Tuning a nanobody against ribonuclease P protein component 2

The target is ribonuclease P protein component 2 from a Candidatus Woesearchaeota archaeon, a subunit of the enzyme that trims precursor tRNAs. Its site is largely helical, with adjoining loops, and mixes hydrophobic and charged side chains.

Target sequence: MAKTKPLLPSLRENKRYLVFKVISKGKLTDFSKIAKAIELAANKLLGFLGVAKAGIVPLRDKWNQRTQTGIIRVNTKYVDHLKSSLSLINKIGRKSVVIRSLGVSGILKKTERFGAERSYKVVYKK

Starting nanobody: QVQLVESGGGSVQAGGSLRLSCAASGRTDDIILTAWFRQAPGKERENVAVISYSGDETYYAESVKGRFTISRDNAKNTVYLQMNSLKPEDTAVYYCAAKALYESGSSGYKSKFYWGQGTQVTVSS

A model of the two together, with the target as the first chain:
Amino acid sequence: MAKTKPLLPSLRENKRYLVFKVISKGKLTDFSKIAKAIELAANKLLGFLGVAKAGIVPLRDKWNQRTQTGIIRVNTKYVDHLKSSLSLINKIGRKSVVIRSLGVSGILKKTERFGAERSYKVVYKK
Amino acid sequence: QVQLVESGGGSVQAGGSLRLSCAASGRTDDIILTAWFRQAPGKERENVAVISYSGDETYYAESVKGRFTISRDNAKNTVYLQMNSLKPEDTAVYYCAAKALYESGSSGYKSKFYWGQGTQVTVSS
């Protein structure tokens, strides 16, 4: 049974995934505060409407509380803007933080049942 | 899911003052930023001021710095734009806009923009 491939257009390669780490004295447990801080910092850099073009989506299901690492989806043209925005964050809630970008990848494998076969690759300083 | 209603527009002579209000209703807890925009005839819409949900962060366009002040009253879910020392070039339709951030489905935070209907401000010389 031959199956035609789905459409493979340039439209699908317009996103990147930035892996970040939060460095703080003690662990952040409330990802919603982290997501809000990211959005507010991006707004400071890009302005109200510019942030809409950036397509910034912090991914809750990729937050690892033990390692304090997470993933943000962003439009390809705005990766450097996102990195710059993260550098503006020095406080989340009442905690002083530093946010470090660990790498950027064009591939994020998401599976509902995935045994986390870690099909994605983290690309440092791309 | 969020409704924004502007009020306080009107006519005033140059040098006068007006205070615009933007009342939010619905799922207002999701709002992270509120902004004022304006659009004069024949011009593109421009951002005038922005305030964060906490009130700790504000932004002003250079053309209004020192004359306009954005503020919020969280008990009333209302954002204000105090406009002082008005000039004829401030004449425009002023729009309130809000950005809400909420968890979407199983995986991520998404934002959505809401706009009010606009209120006319006219400054005569």
């Amino acid at each position: 049974m031959a199956k035609t491939k789905p459409l493979l257009p340039s439209l699908r390669e317009n996103k990147r995934y930035l892996v970040f780490k939060v460095i703080s004295k003690g662990k952040l447990t409330d990802f919603s505060k982290i997501a809000k801080a990211i959005e507010l910092a991006a707004n400071k850099l890009l302005g109200f409407l510019g942030v809409a073009k950036a397509g910034i989506v912090p991914l809750r299901d990729k937050w690892n509380q033990r390692t304090q690492t997470g993933i943000i989806r962003v439009n390809t043209k705005y990766v450097d803007h996102l990195k710059s925005s993260l550098s503006l964050i020095n406080k989340i809630g009442r905690k002083s933080v530093v946010i470090r970008s660990l790498g950027v990848s064009g591939i994020l494998k998401k599976t509902e049942r995935f045994g986390a076969e870690r099909s994605y690759k983290v690309v440092y300083k791309k | 899911q969020v409704q924004l209603v502007e009020s306080g527009g009107g006519s005033v002579q140059a040098g006068g003052s007006l205070r615009l209000s933007c009342a939010a209703s619905g799922r207002t807890d999701d709002i992270i930023l509120t902004a004022w925009f304006r659009q004069a005839p024949g011009k593109e819409r421009e951002n005038v001021a922005v305030i964060s949900y906490s009130g700790d962060e504000t932004y002003y366009a250079e053309s209004v710095k020192g004359r306009f002040t954005i503020s919020r009253d969280n008990a009333k879910n209302t954002v204000y734009l105090q406009m002082n020392s008005l000039k004829p070039e401030d004449t425009a339709v002023y729009y309130c806009a809000a950005k809400a951030l909420y968890e979407s489905g199983s995986s991520g935070y998404k934002s959505k923009f809401y706009w009010g209907q606009g209120t006319q401000v006219t400054v005569s010389s």

Residues are numbered sequentially along each chain, not by an antibody scheme, and all substitutions are in the nanobody. Every structure here, like every gain, loss or tie, is a computational estimate rather than a measurement.

The first candidate, S104->T in CDR3, scores level with the starting design and is not kept. Neither serine nor threonine makes a lasting contact with the target.

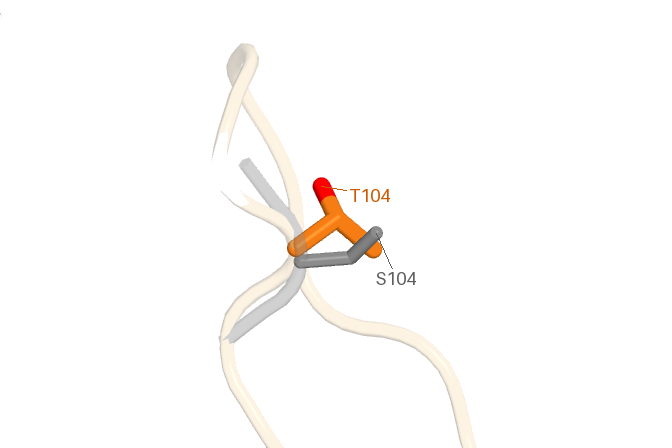
S104->T, with the old side chain gray and the new one orange; target residues, blue in close-ups, are too distant to appear. Throughout, dashed lines are the polar contacts of just the one model drawn; the text follows the consensus of the predictions, so the two can differ.

Combining A98->I, S106->L and S107->Y in CDR3 is predicted to diminish binding sharply. The original residues only graze the target's F48, D61 and L59, respectively. Larger ones may crowd the interface, but the complex cannot be modelled reliably, so the cause stays open.

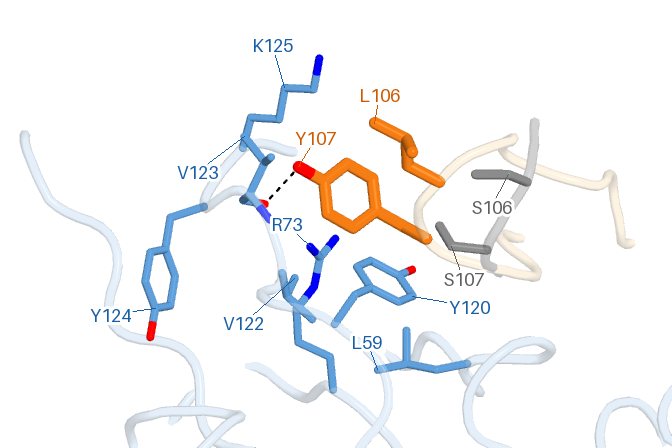
S107->Y and S106->L, with target residues including L59, R73 and Y124.

A97->G, also in CDR3, ranks far worse than the start. The alanine rests against the target's F48, and with glycine no dependable binding position emerges. Losing the methyl group may both remove useful packing and loosen the base of the loop.

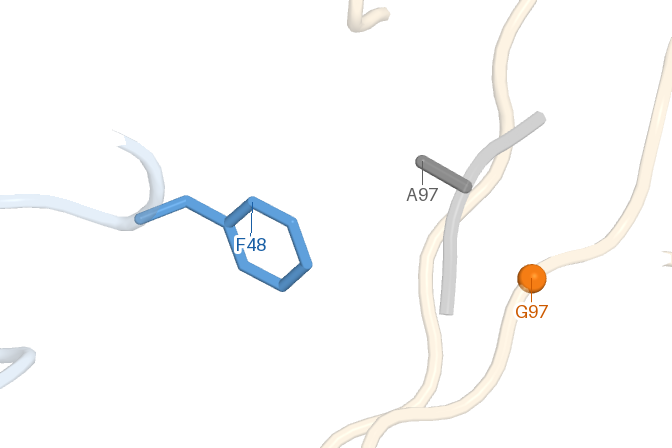
A97->G beside the target's F48.

The pair S107->Y and Y109->M scores below the start. The binder's Y109 lies against target residues F31, S32, A35 and R60 and hydrogen bonds with P58 and R60, while S107 just brushes the target's L59. Methionine may replace that ring poorly, but the new arrangement is uncertain and neither substitution can be singled out.

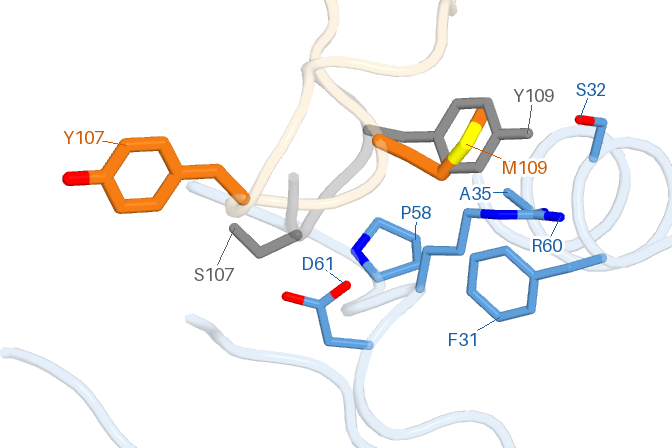
Y109->M and S107->Y, with target residues including F31, P58 and R60.

I32->V in CDR1 is predicted to boost binding, making this the best design so far. Isoleucine touches the target's K36 and E39, whereas valine touches only K36. Elsewhere, the binder's D29 gains a backbone hydrogen bond to K36, its K99 bonds to the backbone of F48, and its F113 meets L49. The shorter side chain may let the nanobody settle more closely.

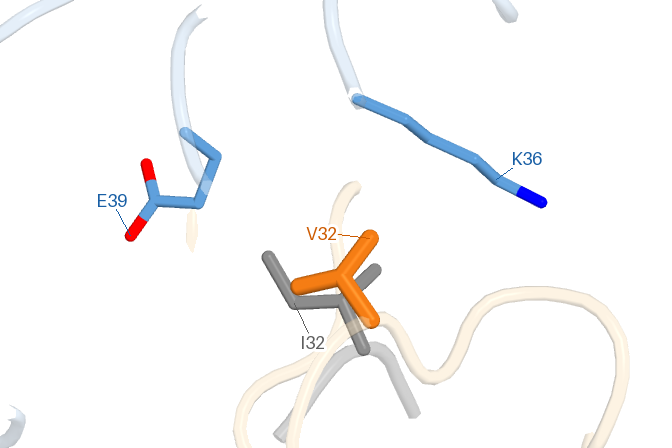
I32->V with the target's K36 and E39.

S107->G ranks better again and is carried forward. Both residues form a backbone-to-backbone hydrogen bond with the target's R60, and glycine's flexibility may allow it with less strain. The binder's Y53 and W115 also pick up contacts with target K36 and L49, respectively.

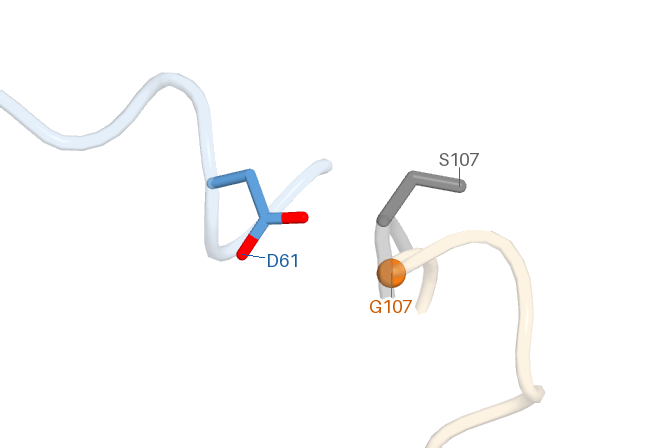
S107->G near the target's D61.

Together, I31->K and L33->V in CDR1 and A98->V in CDR3 are expected to reduce affinity greatly. The binder's L33 nestles against target L40, N43 and F48, while I31 and A98 make only glancing contact. Valine might fall short where L33 reaches, though without a trustworthy model or separate tests that is a guess.

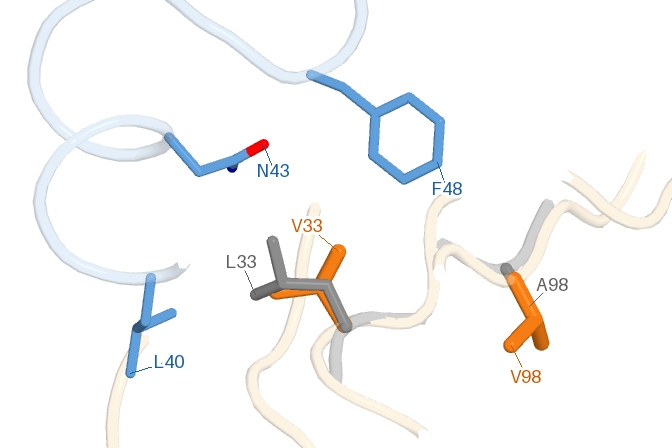
L33->V and A98->V with the target's L40, N43 and F48.

Y53->S in CDR2 scores far below the best design so far. The tyrosine leans on the target's K36 and L40, and serine finds no stable partner here. The binder's V32 also loses the contacts it has by now with target E39 and L40, suggesting that the ring supports neighboring packing in this design.

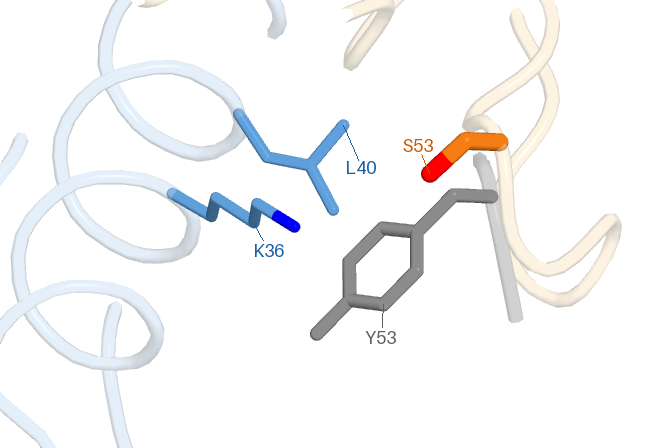
Y53->S with the target's K36 and L40.

The CDR3 trio A97->L, L101->F and Y109->K is predicted to be strongly deleterious. Each replaces a packed residue: A97 meets the target's F48, L101 its A35, K36 and E39, and Y109 the patch around its F31 and R60. Crowding, or a lysine near positive R60, could be responsible, but the modelled placement is too uncertain to tell.

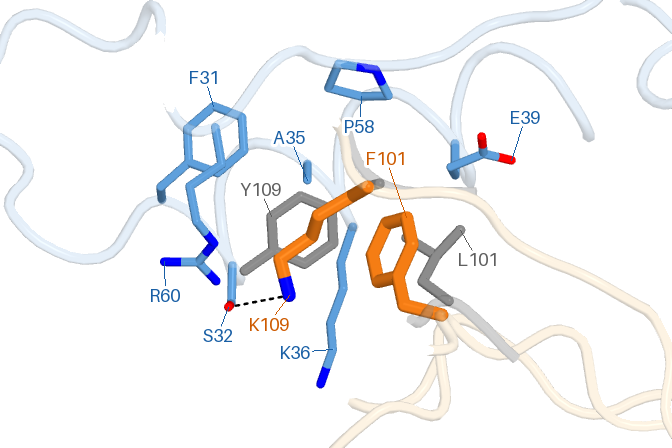
Y109->K and L101->F, with target residues including F31, A35, E39 and R60.

With S106->G and F113->V in CDR3, the next candidate scores above the best design so far and replaces it. Position 106 still skims the target's D61. At 113, valine keeps the contact with target F48 but gives up those with L49 and A52. The contacts do not explain the gain, and either substitution could account for it.

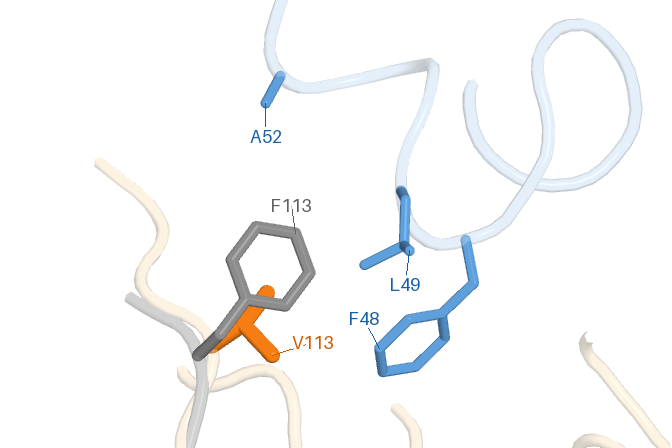
F113->V with the target's F48, L49 and A52.

A35->P in CDR1 plus Y109->V ranks worse. Proline still meets the target's F48. Valine retains target F31 and A35 and the backbone bond to P58, but no longer reaches S32 or R60. The binder's V50 also parts from F48, and its Y53 from K36 and L40, so the pair seems to disturb CDR2 as well.

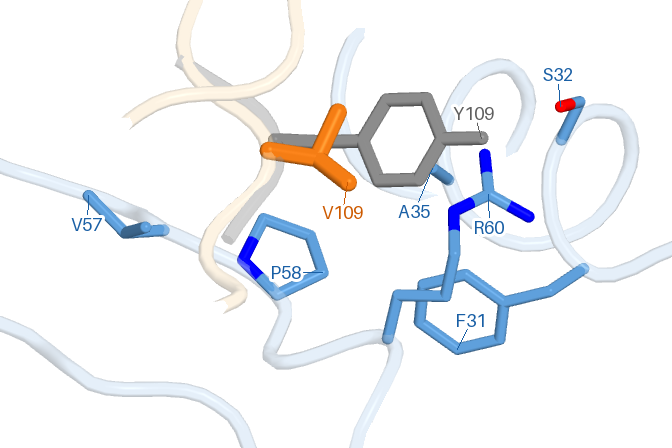
Y109->V, with target residues including F31, A35, P58 and R60.

S104->T, tried in the current background, is predicted to be neutral and is left out. The position still has no consistent partner on the target.

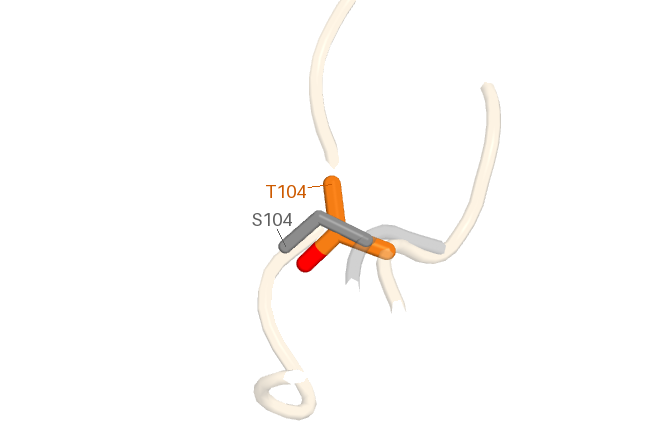
S104->T, with no target residue near enough to draw.

The combination of D29->S, Y53->S and A100->L is expected to enhance affinity, and all three are kept. In CDR1, position 29 loses its backbone hydrogen bond to the target's K36, while S53 now hydrogen bonds to that lysine in place of the tyrosine's packing. Position 100 in CDR3 makes no steady contact either way, and the binder's V32 loses target L40.

Y53->S alone ranks far worse in the earlier design, so context appears to matter. Perhaps changing D29 frees K36 to pair with the serine, but no candidate isolates that effect, and positions 106 and 113 have also changed in between.

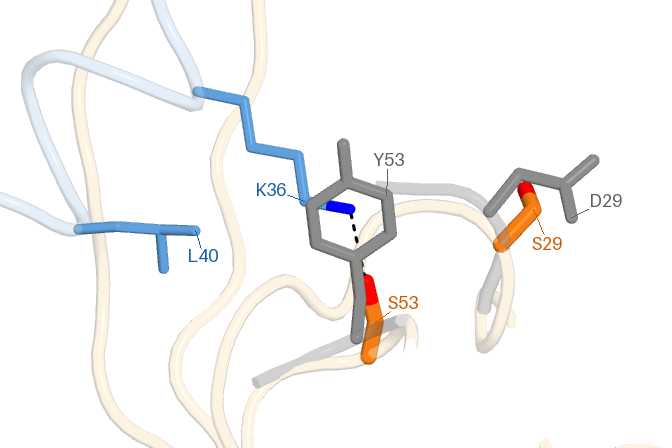
Y53->S and D29->S with the target's K36 and L40.

S52->T in CDR2 leaves the ranking essentially unchanged and is not adopted. Serine only brushes the target's L40, so there is probably little to lose when threonine makes no regular contact. The binder's E103 also comes near the similarly negative target D61.

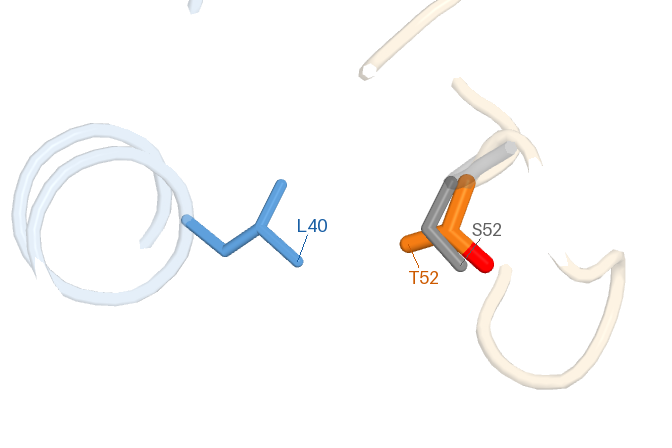
S52->T near the target's L40.

A candidate carrying L33->F, S53->G and G106->Y ranks far worse. Phenylalanine keeps leucine's contacts with target L40, N43 and F48 and adds E39, and the binder's E57 gains L40. Glycine drops the hydrogen bond to target K36, while Y106 remains at the fringe by D61. The lost bond or an awkward fit of the ring at 33 may outweigh the extra packing.

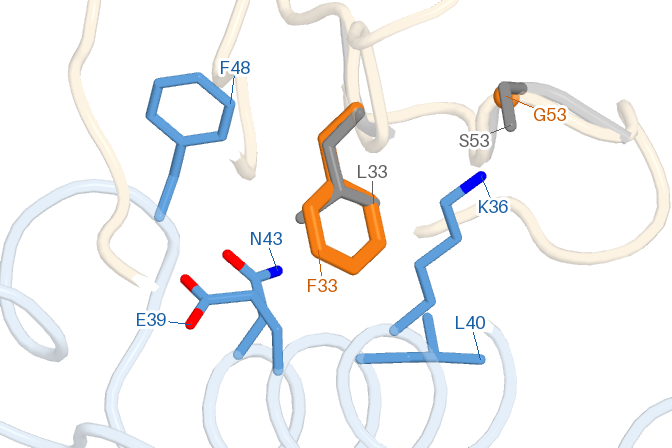
L33->F and S53->G with the target's K36, E39, L40, N43 and F48.

E103->D in CDR3 scores about the same, so glutamate stays. Both acids lie against the target's R60 and form a salt bridge with it, which suggests some tolerance for length.

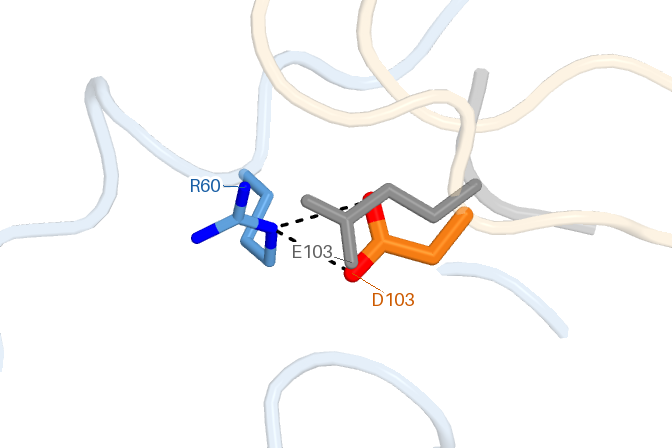
E103->D with the target's R60.

Y109->I is predicted to be neutral, and tyrosine is retained. Isoleucine preserves packing with target F31 and A35 and the backbone bond to P58, while giving up S32 and R60. Valine makes the same trade in the earlier pair, which casts suspicion on A35->P without proving it responsible.

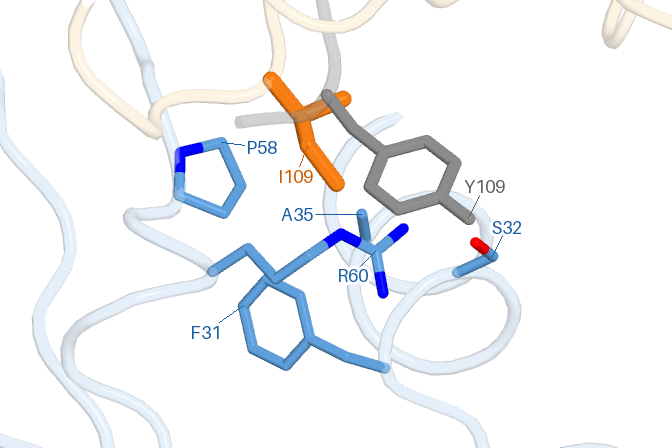
Y109->I with the target's F31, S32, A35, P58 and R60.

L33->Y is predicted to diminish binding substantially. Tyrosine still contacts the target's L40, N43 and F48 and adds a hydrogen bond to the L40 backbone, but the binder's S53 loses its bond to K36. As with phenylalanine, an aromatic ring may be too bulky for a spot that suits leucine.

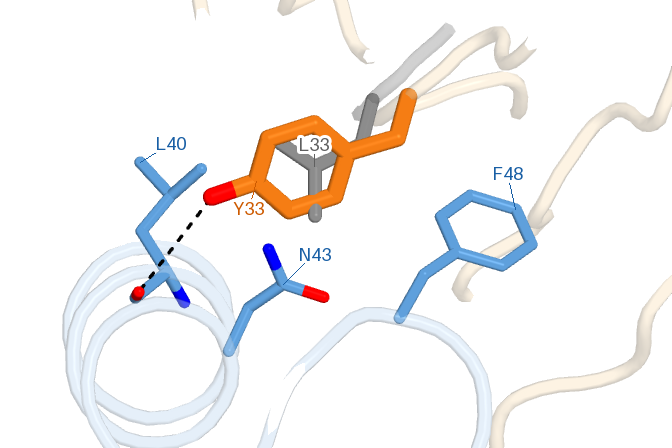
L33->Y with the target's L40, N43 and F48.

The best design overall carries D29->S, I32->V, Y53->S, A100->L, S106->G, S107->G and F113->V. It ranks far better than the start, and its interface is predicted with confidence.

Final nanobody: QVQLVESGGGSVQAGGSLRLSCAASGRTSDIVLTAWFRQAPGKERENVAVISSSGDETYYAESVKGRFTISRDNAKNTVYLQMNSLKPEDTAVYYCAAKLLYESGGGGYKSKVYWGQGTQVTVSS

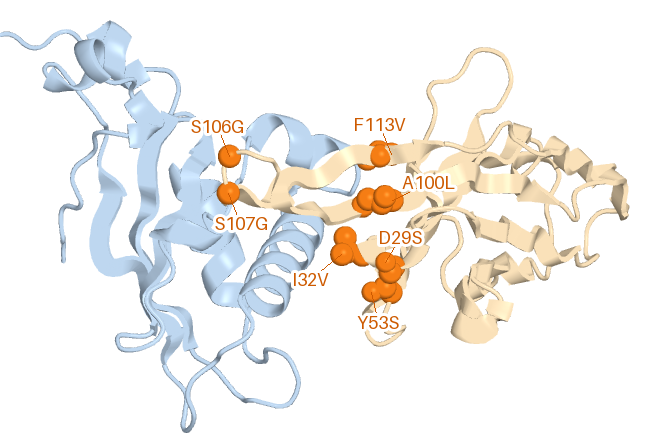
The final complex, with the target pale blue, the binder pale orange and the side chains that differ from the start as orange spheres.

For this target, the predictions favor a hydrophobic cradle around its F48 and L49, built from the binder's L33, A35, F37, V50, A97, V113 and W115. Size appears to matter, with leucine preferred at 33 and alanine at 97. Around that core, the binder's E57, K99 and E103 form salt bridges with target K44, E39 and R60, respectively, and either acid serves at 103.

Near the target's K36, the favored design offers a compact V32, a hydrophobic L101 and a hydrogen bond from S53, though that serine fares well only alongside other substitutions. CDR3 holds target P58 and R60 through backbone bonds, with glycine preferred at 107 and tyrosine or isoleucine at 109 covering target F31 and A35. The predictions argue against tyrosine at 33, glycine at 97 and, less conclusively, phenylalanine at 33 or several bulky additions to CDR3 at once.